The starting design is a nanobody of 114 residues that sits against a helix and a neighbouring loop of glutaredoxin-1 from Babesia. Every structure and outcome here comes from computer models, so effects on binding are predictions rather than measurements.

Target: METAEISAWINDHLAKSKVVVFSRSTCPYCVKASGILMGEAPSDVTIVDLDDNPNRPAIMEYFRETTGAATVPRVFIGGKFYGDCSKTVSTLQSGELRKALQNAGCHLK

Starting nanobody: QVQLVESGGGLVQAEGSLRLSCLVSGDTSGFLLLGWYRQAPGKQREFVARIFWNDGIDYADSVRGRFTISKDNSKKTLYLQMGSLQPEDTAVYYCRLWSKDNYWGQGTQVTVSS

Predicted complex (target, then binder):
Amino acid sequence: METAEISAWINDHLAKSKVVVFSRSTCPYCVKASGILMGEAPSDVTIVDLDDNPNRPAIMEYFRETTGAATVPRVFIGGKFYGDCSKTVSTLQSGELRKALQNAGCHLK
Amino acid sequence: QVQLVESGGGLVQAEGSLRLSCLVSGDTSGFLLLGWYRQAPGKQREFVARIFWNDGIDYADSVRGRFTISKDNSKKTLYLQMGSLQPEDTAVYYCRLWSKDNYWGQGTQVTVSS
Repeated sequence: METAEISAWINDHLAKSKVVVFSRSTCPYCVKASGILMGEAPSDVTIVDLDDNPNRPAIMEYFRETTGAATVPRVFIGGKFYGDCSKTVSTLQSGELRKALQNAGCHLK
Repeated sequence: QVQLVESGGGLVQAEGSLRLSCLVSGDTSGFLLLGWYRQAPGKQREFVARIFWNDGIDYADSVRGRFTISKDNSKKTLYLQMGSLQPEDTAVYYCRLWSKDNYWGQGTQVTVSS
């Protein structure tokens, strides 16, 4: 899949949900980040599993170029890259996560 | 050691309902995720529904509005209430626990006839 097609595919997901987590089901950090976000704004979170996506290598390379790492989770809030699991955990604890979710228009629990 | 035992599967008519149960035994300290997955003949296992440790709930789009996941901590049981069943819901349904490791049950067959 071409870079433009990968970008379009990612942006389509980002347009459909205020919070998008690109994830793999075998990744404990993905489960933790997803659980945090589902606890804060359950109606606004989409978890995109890459487990069986044949384009996963190209998607991960795209993330490396655009977000700085070819790792999961990749958390997007309001269509913008937010961070990984570490960022999600630390900003939950500081209260910055809830502010970011509010700014994106999420319905908070 | 952790064990997951599914039950409640069977044959049901289209538009019917079933409730699946998953009894969880053993050390579940630090669990992150409990969920249901399914595998239809000739297909890969797919996500159905999951509950995170903080009670966050996620559903696959194909079952949203028709299936309800829940748990009863006192009975150590995960449930899947399946309504408005269609033939394409026919699959082996698996219970999953993620804690220190990833655990799966043996599965229970659900067959939906037209």

Numbering runs sequentially along each chain, with no antibody scheme. The binder's CDR1 and CDR2 cover the target's helix from V31 to M38, its CDR3 meets the loop around target S25, and its framework Q44 rests on target D52. Each design is made from the template, the best one so far, and compared with it.

Binder L32 and L33, in CDR1, both lean on target V31. True or false: L32I/L33F changes binding very little? False; predicted binding deteriorates sharply, and no reliable pose emerges. A branched isoleucine beside a bulky ring may crowd the helix, though either replacement could be responsible.

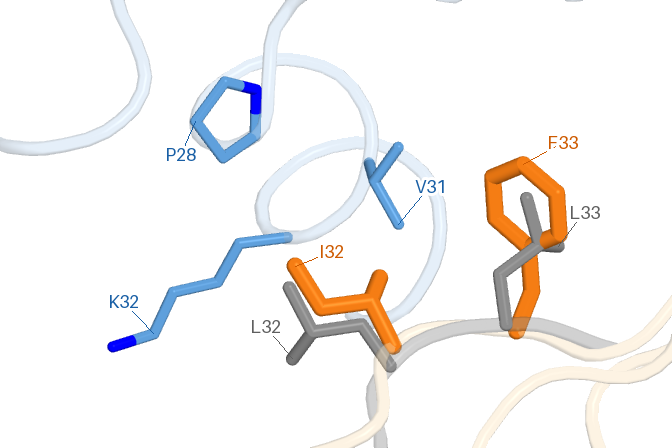
L32I/L33F laid onto the template's pose near target P28, V31 and K32, with old side chains gray, new ones orange and the target blue. Only one of the repeated predictions is pictured each time, with dashes for its possible hydrogen bonds; the discussion ignores those that don't recur across predictions.

In CDR2, binder N54 hydrogen-bonds to the backbone of target G35. If N54D were adopted, would it be worth keeping? No, predicted binding declines steeply, and the model cannot place the binder with confidence. Aspartate has nearly the same shape as asparagine but no amide to donate a hydrogen bond, which a backbone carbonyl would need.

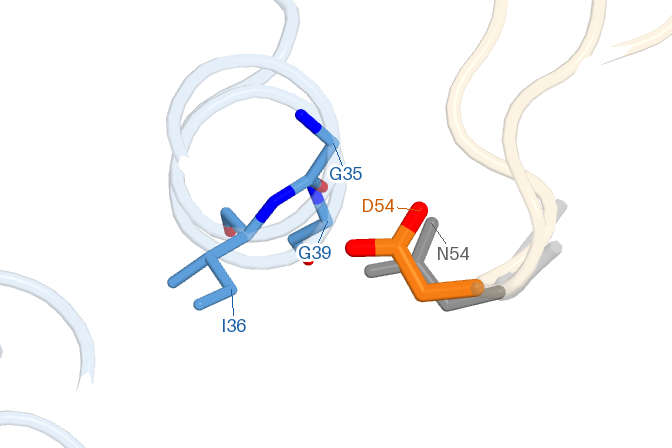
N54D laid onto the template's pose near target G35, I36 and G39.

Binder L33 lies against target V31. Can you say whether L33A raises binding? It does, by a wide predicted margin, and this design becomes the template. Alanine only grazes V31, but CDR3 adjusts: binder R96 gains a hydrogen bond to target S25, and binder W98 gains one to that residue's backbone while leaving target T26 and P28. Removing bulk probably lets the binder settle closer to this loop.

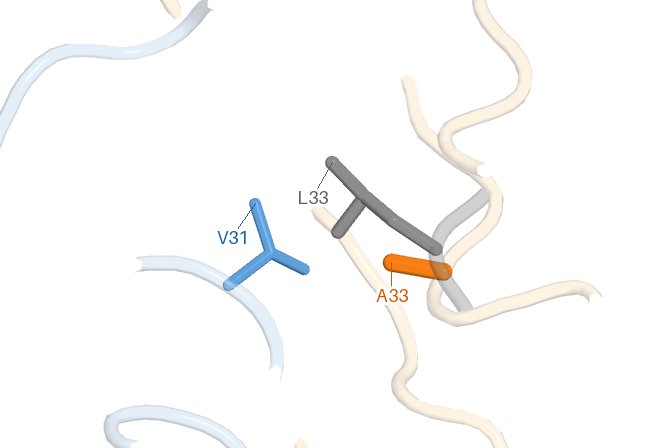
L33A beside target V31.

Binder N54 bonds to the backbone of target G35, and R96, in CDR3, to target S25. Can you tell whether binding gets worse or better with N54I/R96K? Much worse, the prediction says, with no dependable pose. Isoleucine, like aspartate, lacks a side-chain donor, and lysine cannot reproduce arginine's spread of hydrogen bonds. Either loss might suffice.

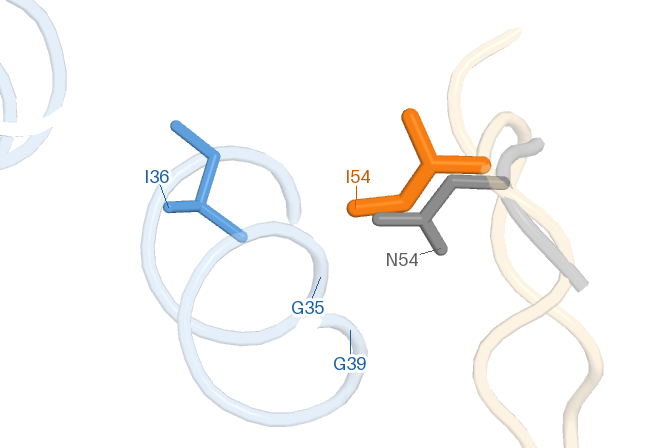
N54I near target G35, I36 and G39.

Binder L32 now touches target P28 and V31, while W53, in CDR2, covers target K32, G35 and I36. Is L32M/W53L worth pursuing? No, it is expected to bind far worse. Methionine keeps the old contacts and adds target K32, but leucine loses steady hold of the target. That points to position 53, where a smaller, nonpolar side chain may give up packing and offer nothing in return.

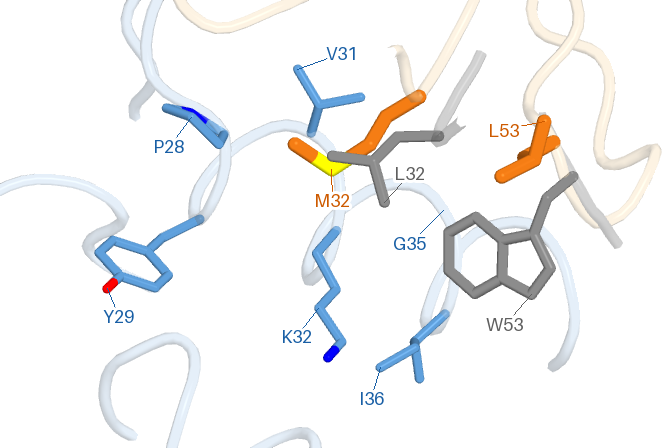
L32M/W53L with target P28, Y29, V31, K32, G35 and I36.

Binder R50, in CDR2, brushes target V31 and I47, and W53 still lies across the helix. Does R50W/W53F represent an improvement? No, a large predicted regression, without a trustworthy pose. Tryptophan may be too broad for position 50, or phenylalanine may cover too little of the helix at 53.

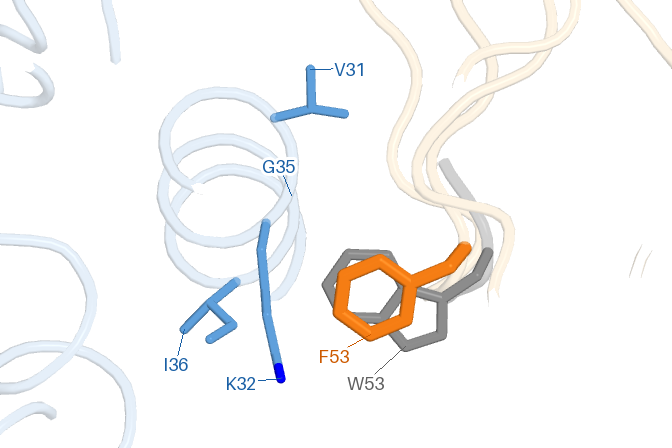
W53F laid onto the template's pose near target V31, K32, G35 and I36.

Neither binder G56, in CDR2, nor D101, in CDR3, has a steady contact with the target. True or false: G56A/D101G changes binding very little? False; predicted binding improves greatly, and both replacements enter the template. The new methyl group at 56 rests on target M38, a suitably nonpolar partner, while G101 stays clear of the target. The added contact is a plausible cause, but losing a charge or loosening CDR3 could also contribute.

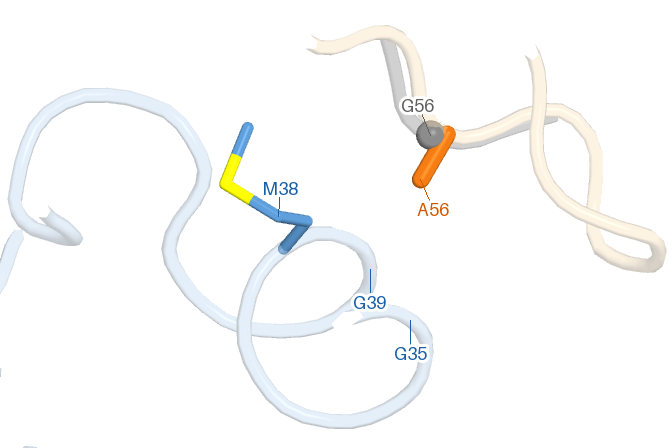
G56A near target G35, M38 and G39.

Binder W53 spans target K32, G35 and I36, while N102, in CDR3, lightly touches target S25 and T26. If W53D/N102D were adopted, would it be worth keeping? Yes, predicted binding improves, and the pair is carried forward. Binder D53 forms a salt bridge with target K32, and D102 just reaches target T26. Pairing with the lysine's charge seems to make up for the lost ring, as leucine and phenylalanine could not, although the two replacements are not tested apart.

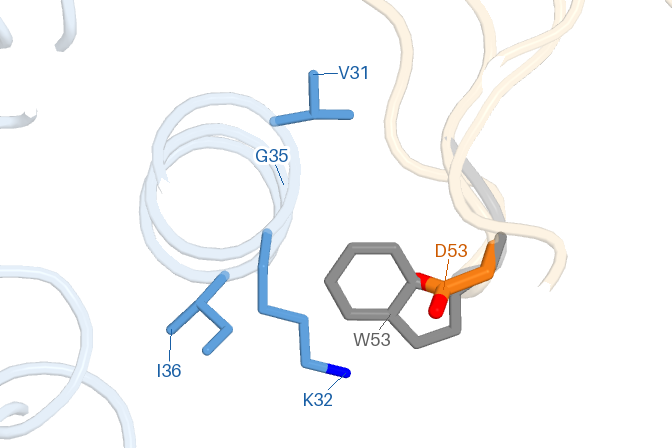
W53D with target V31, K32, G35 and I36.

Binder A56 rests on target M38, and W98 bonds to the backbone of target S25 while lying against V31. Can you say whether A56F/W98R raises binding? It doesn't; it lowers predicted binding considerably. Binder F56 reaches target M38, G39, P42 and K109, and R98 bonds to the backbone of target S25 and T26 and touches P28, but leaves V31. These wider contacts may not repay the lost aromatic packing, or the ring at 56 may be too large.

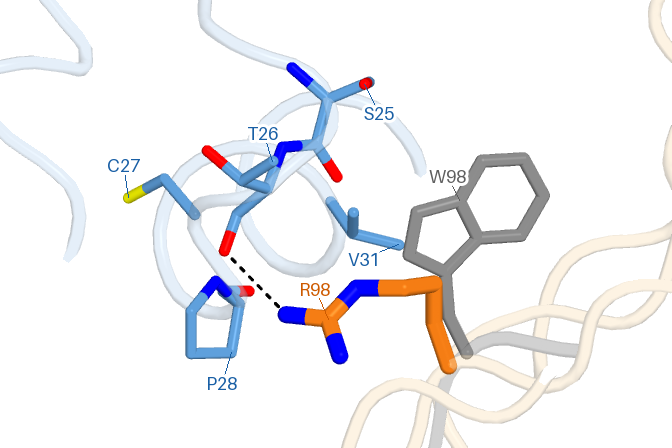
W98R with target S25, T26, C27, P28 and V31.

Binder A33 grazes target V31, and F52, in CDR2, lies over target V31, S34, G35 and M38. Can you tell whether binding gets worse or better with A33V/F52Y? Far worse, most likely, and no convincing pose is found. Valine restores some of the bulk whose removal helped earlier, and tyrosine may push a hydroxyl into a snug, largely nonpolar patch.

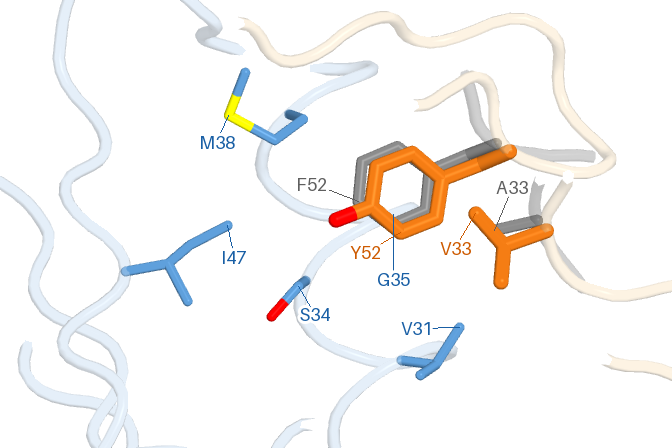
A33V/F52Y near target V31, S34, G35, M38 and I47.

Binder L32 contacts target P28 and V31, and A56 contacts target M38. Is L32A/A56V worth pursuing? No, its modelled binding is much weaker. Binder A32 touches target V31 and K32 but loses P28, while V56 stays on M38. Elsewhere, binder Q44 leaves target D52, binder F52 leaves target S34, and binder R96 loses a hydrogen bond to target S25. Such scattered losses suggest that one or both size changes shift the whole binder a little.

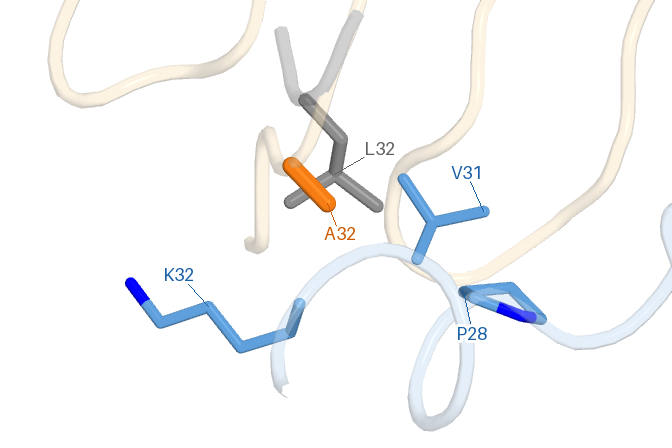
L32A with target P28, V31 and K32.

Binder F52 covers the helix from target V31 to M38, and W98 links target V31 with the backbone of S25. Does F52L/W98L represent an improvement? No, predicted binding falls a long way, and the pose becomes uncertain. Leucine is still hydrophobic, but it probably cannot stand in for a broad, flat ring at one or both positions.

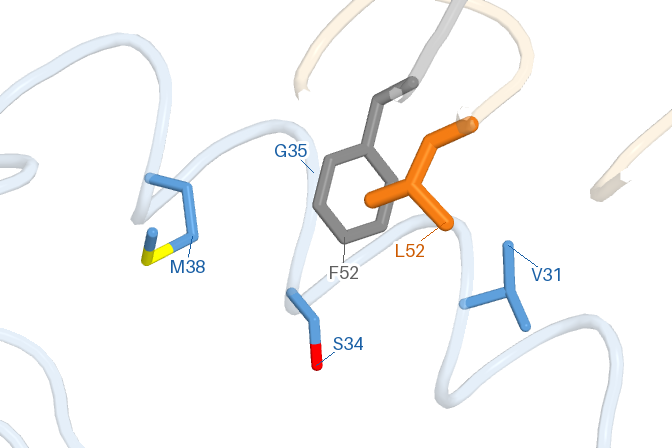
F52L near target V31, S34, G35 and M38.

Binder I57, in CDR2, makes only glancing contact with target M38. True or false: I57T changes binding very little? True; the prediction is about the same, and the template stays as it is. Threonine skims M38 just as lightly, so this position seems too peripheral for the added polarity to matter.

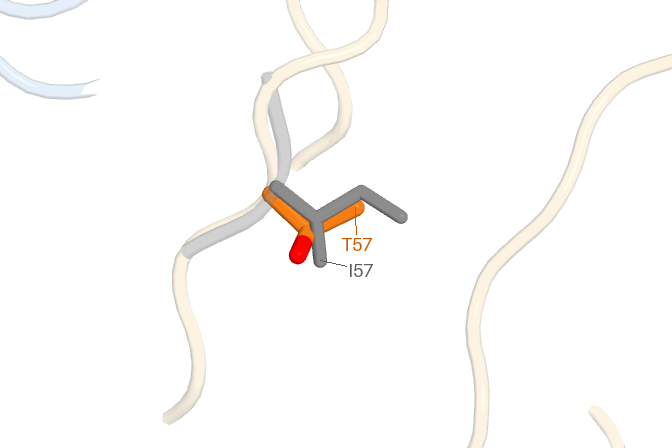
I57T, with no target residue close enough to be drawn.

Binder F52 lies on the helix, and D53 pairs with target K32. If F52M/D53N were adopted, would it be worth keeping? No, predicted binding declines heavily, and the binder takes a different pose. Binder M52 now meets target T66 and T67, while N53 bonds to the backbone of target G79 and F81 and touches K80. Losing both ring and charge may leave too little to hold CDR2 at its original site.

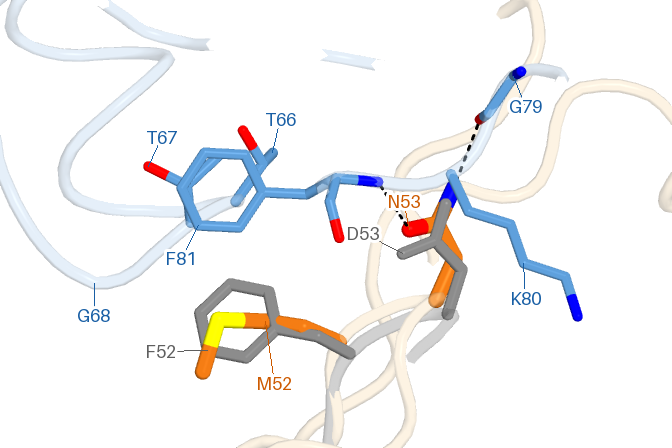
F52M/D53N with the template laid onto the variant's pose, near target T66, T67, G68, G79, K80 and F81.

Binder R50 is only just in touch with target V31 and I47. Can you say whether R50Y raises binding? It doesn't; predicted binding drops sharply, leaving no reliable pose. Such light contacts do not explain the drop. As with tryptophan earlier, a rigid ring may not fit where a flexible arginine does, or the positive charge may matter.

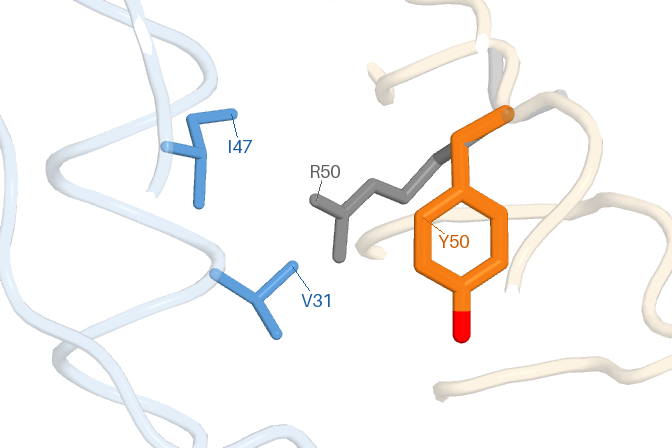
R50Y near target V31 and I47.

Binder R96 presses against target S25 and forms hydrogen bonds with it, including to its backbone, while D102 brushes target T26. Can you tell whether binding gets worse or better with R96S/D102E? Much worse, according to the prediction. Binder S96 has no lasting target contact, whereas E102 brushes T26 as before. The likelier cause is that serine is too short to reach the loop.

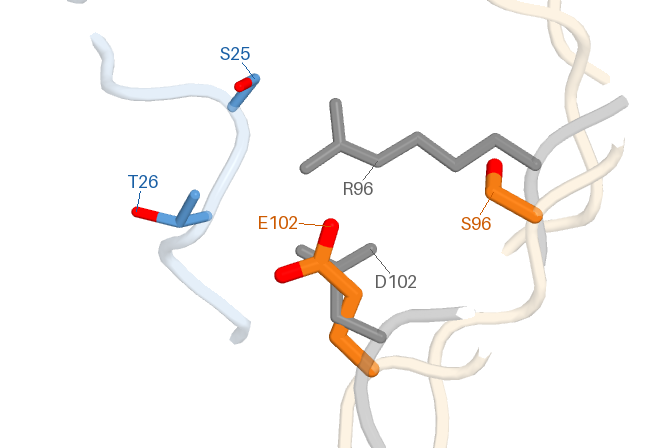
R96S/D102E with target S25 and T26.

The best design overall carries L33A/W53D/G56A/D101G/N102D. It is predicted to bind far better than the start, and its interface is modelled with confidence.

Final nanobody: QVQLVESGGGLVQAEGSLRLSCLVSGDTSGFLALGWYRQAPGKQREFVARIFDNDAIDYADSVRGRFTISKDNSKKTLYLQMGSLQPEDTAVYYCRLWSKGDYWGQGTQVTVSS

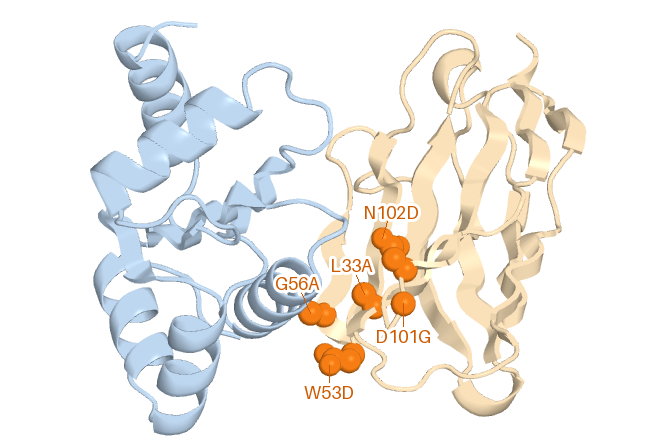
The final complex, with the target pale blue, the binder pale orange and side chains that differ from the start as orange spheres.

On this target's helix, the predictions favor phenylalanine at binder position 52 over target V31, S34, G35 and M38, a negative charge at 53 for target K32, and an asparagine at 54 to bond with the backbone of target G35. Around these they favor leucine at 32 against target P28 and V31, and small alanines at 33 and at 56, the latter joining binder D58 on target M38. At the target's S25 loop they favor the reach and hydrogen bonds of binder R96, with W98 bridging the loop and the helix. Position 57 tolerates threonine.

The clearest things to avoid, each shown by a single replacement, are aspartate at 54, tyrosine at 50 and the bulk of leucine at 33. Paired replacements also argue, less directly, against anything larger than alanine at 56, against removing the charge at 53, and against exchanging F52, R96 or W98, even for similar side chains.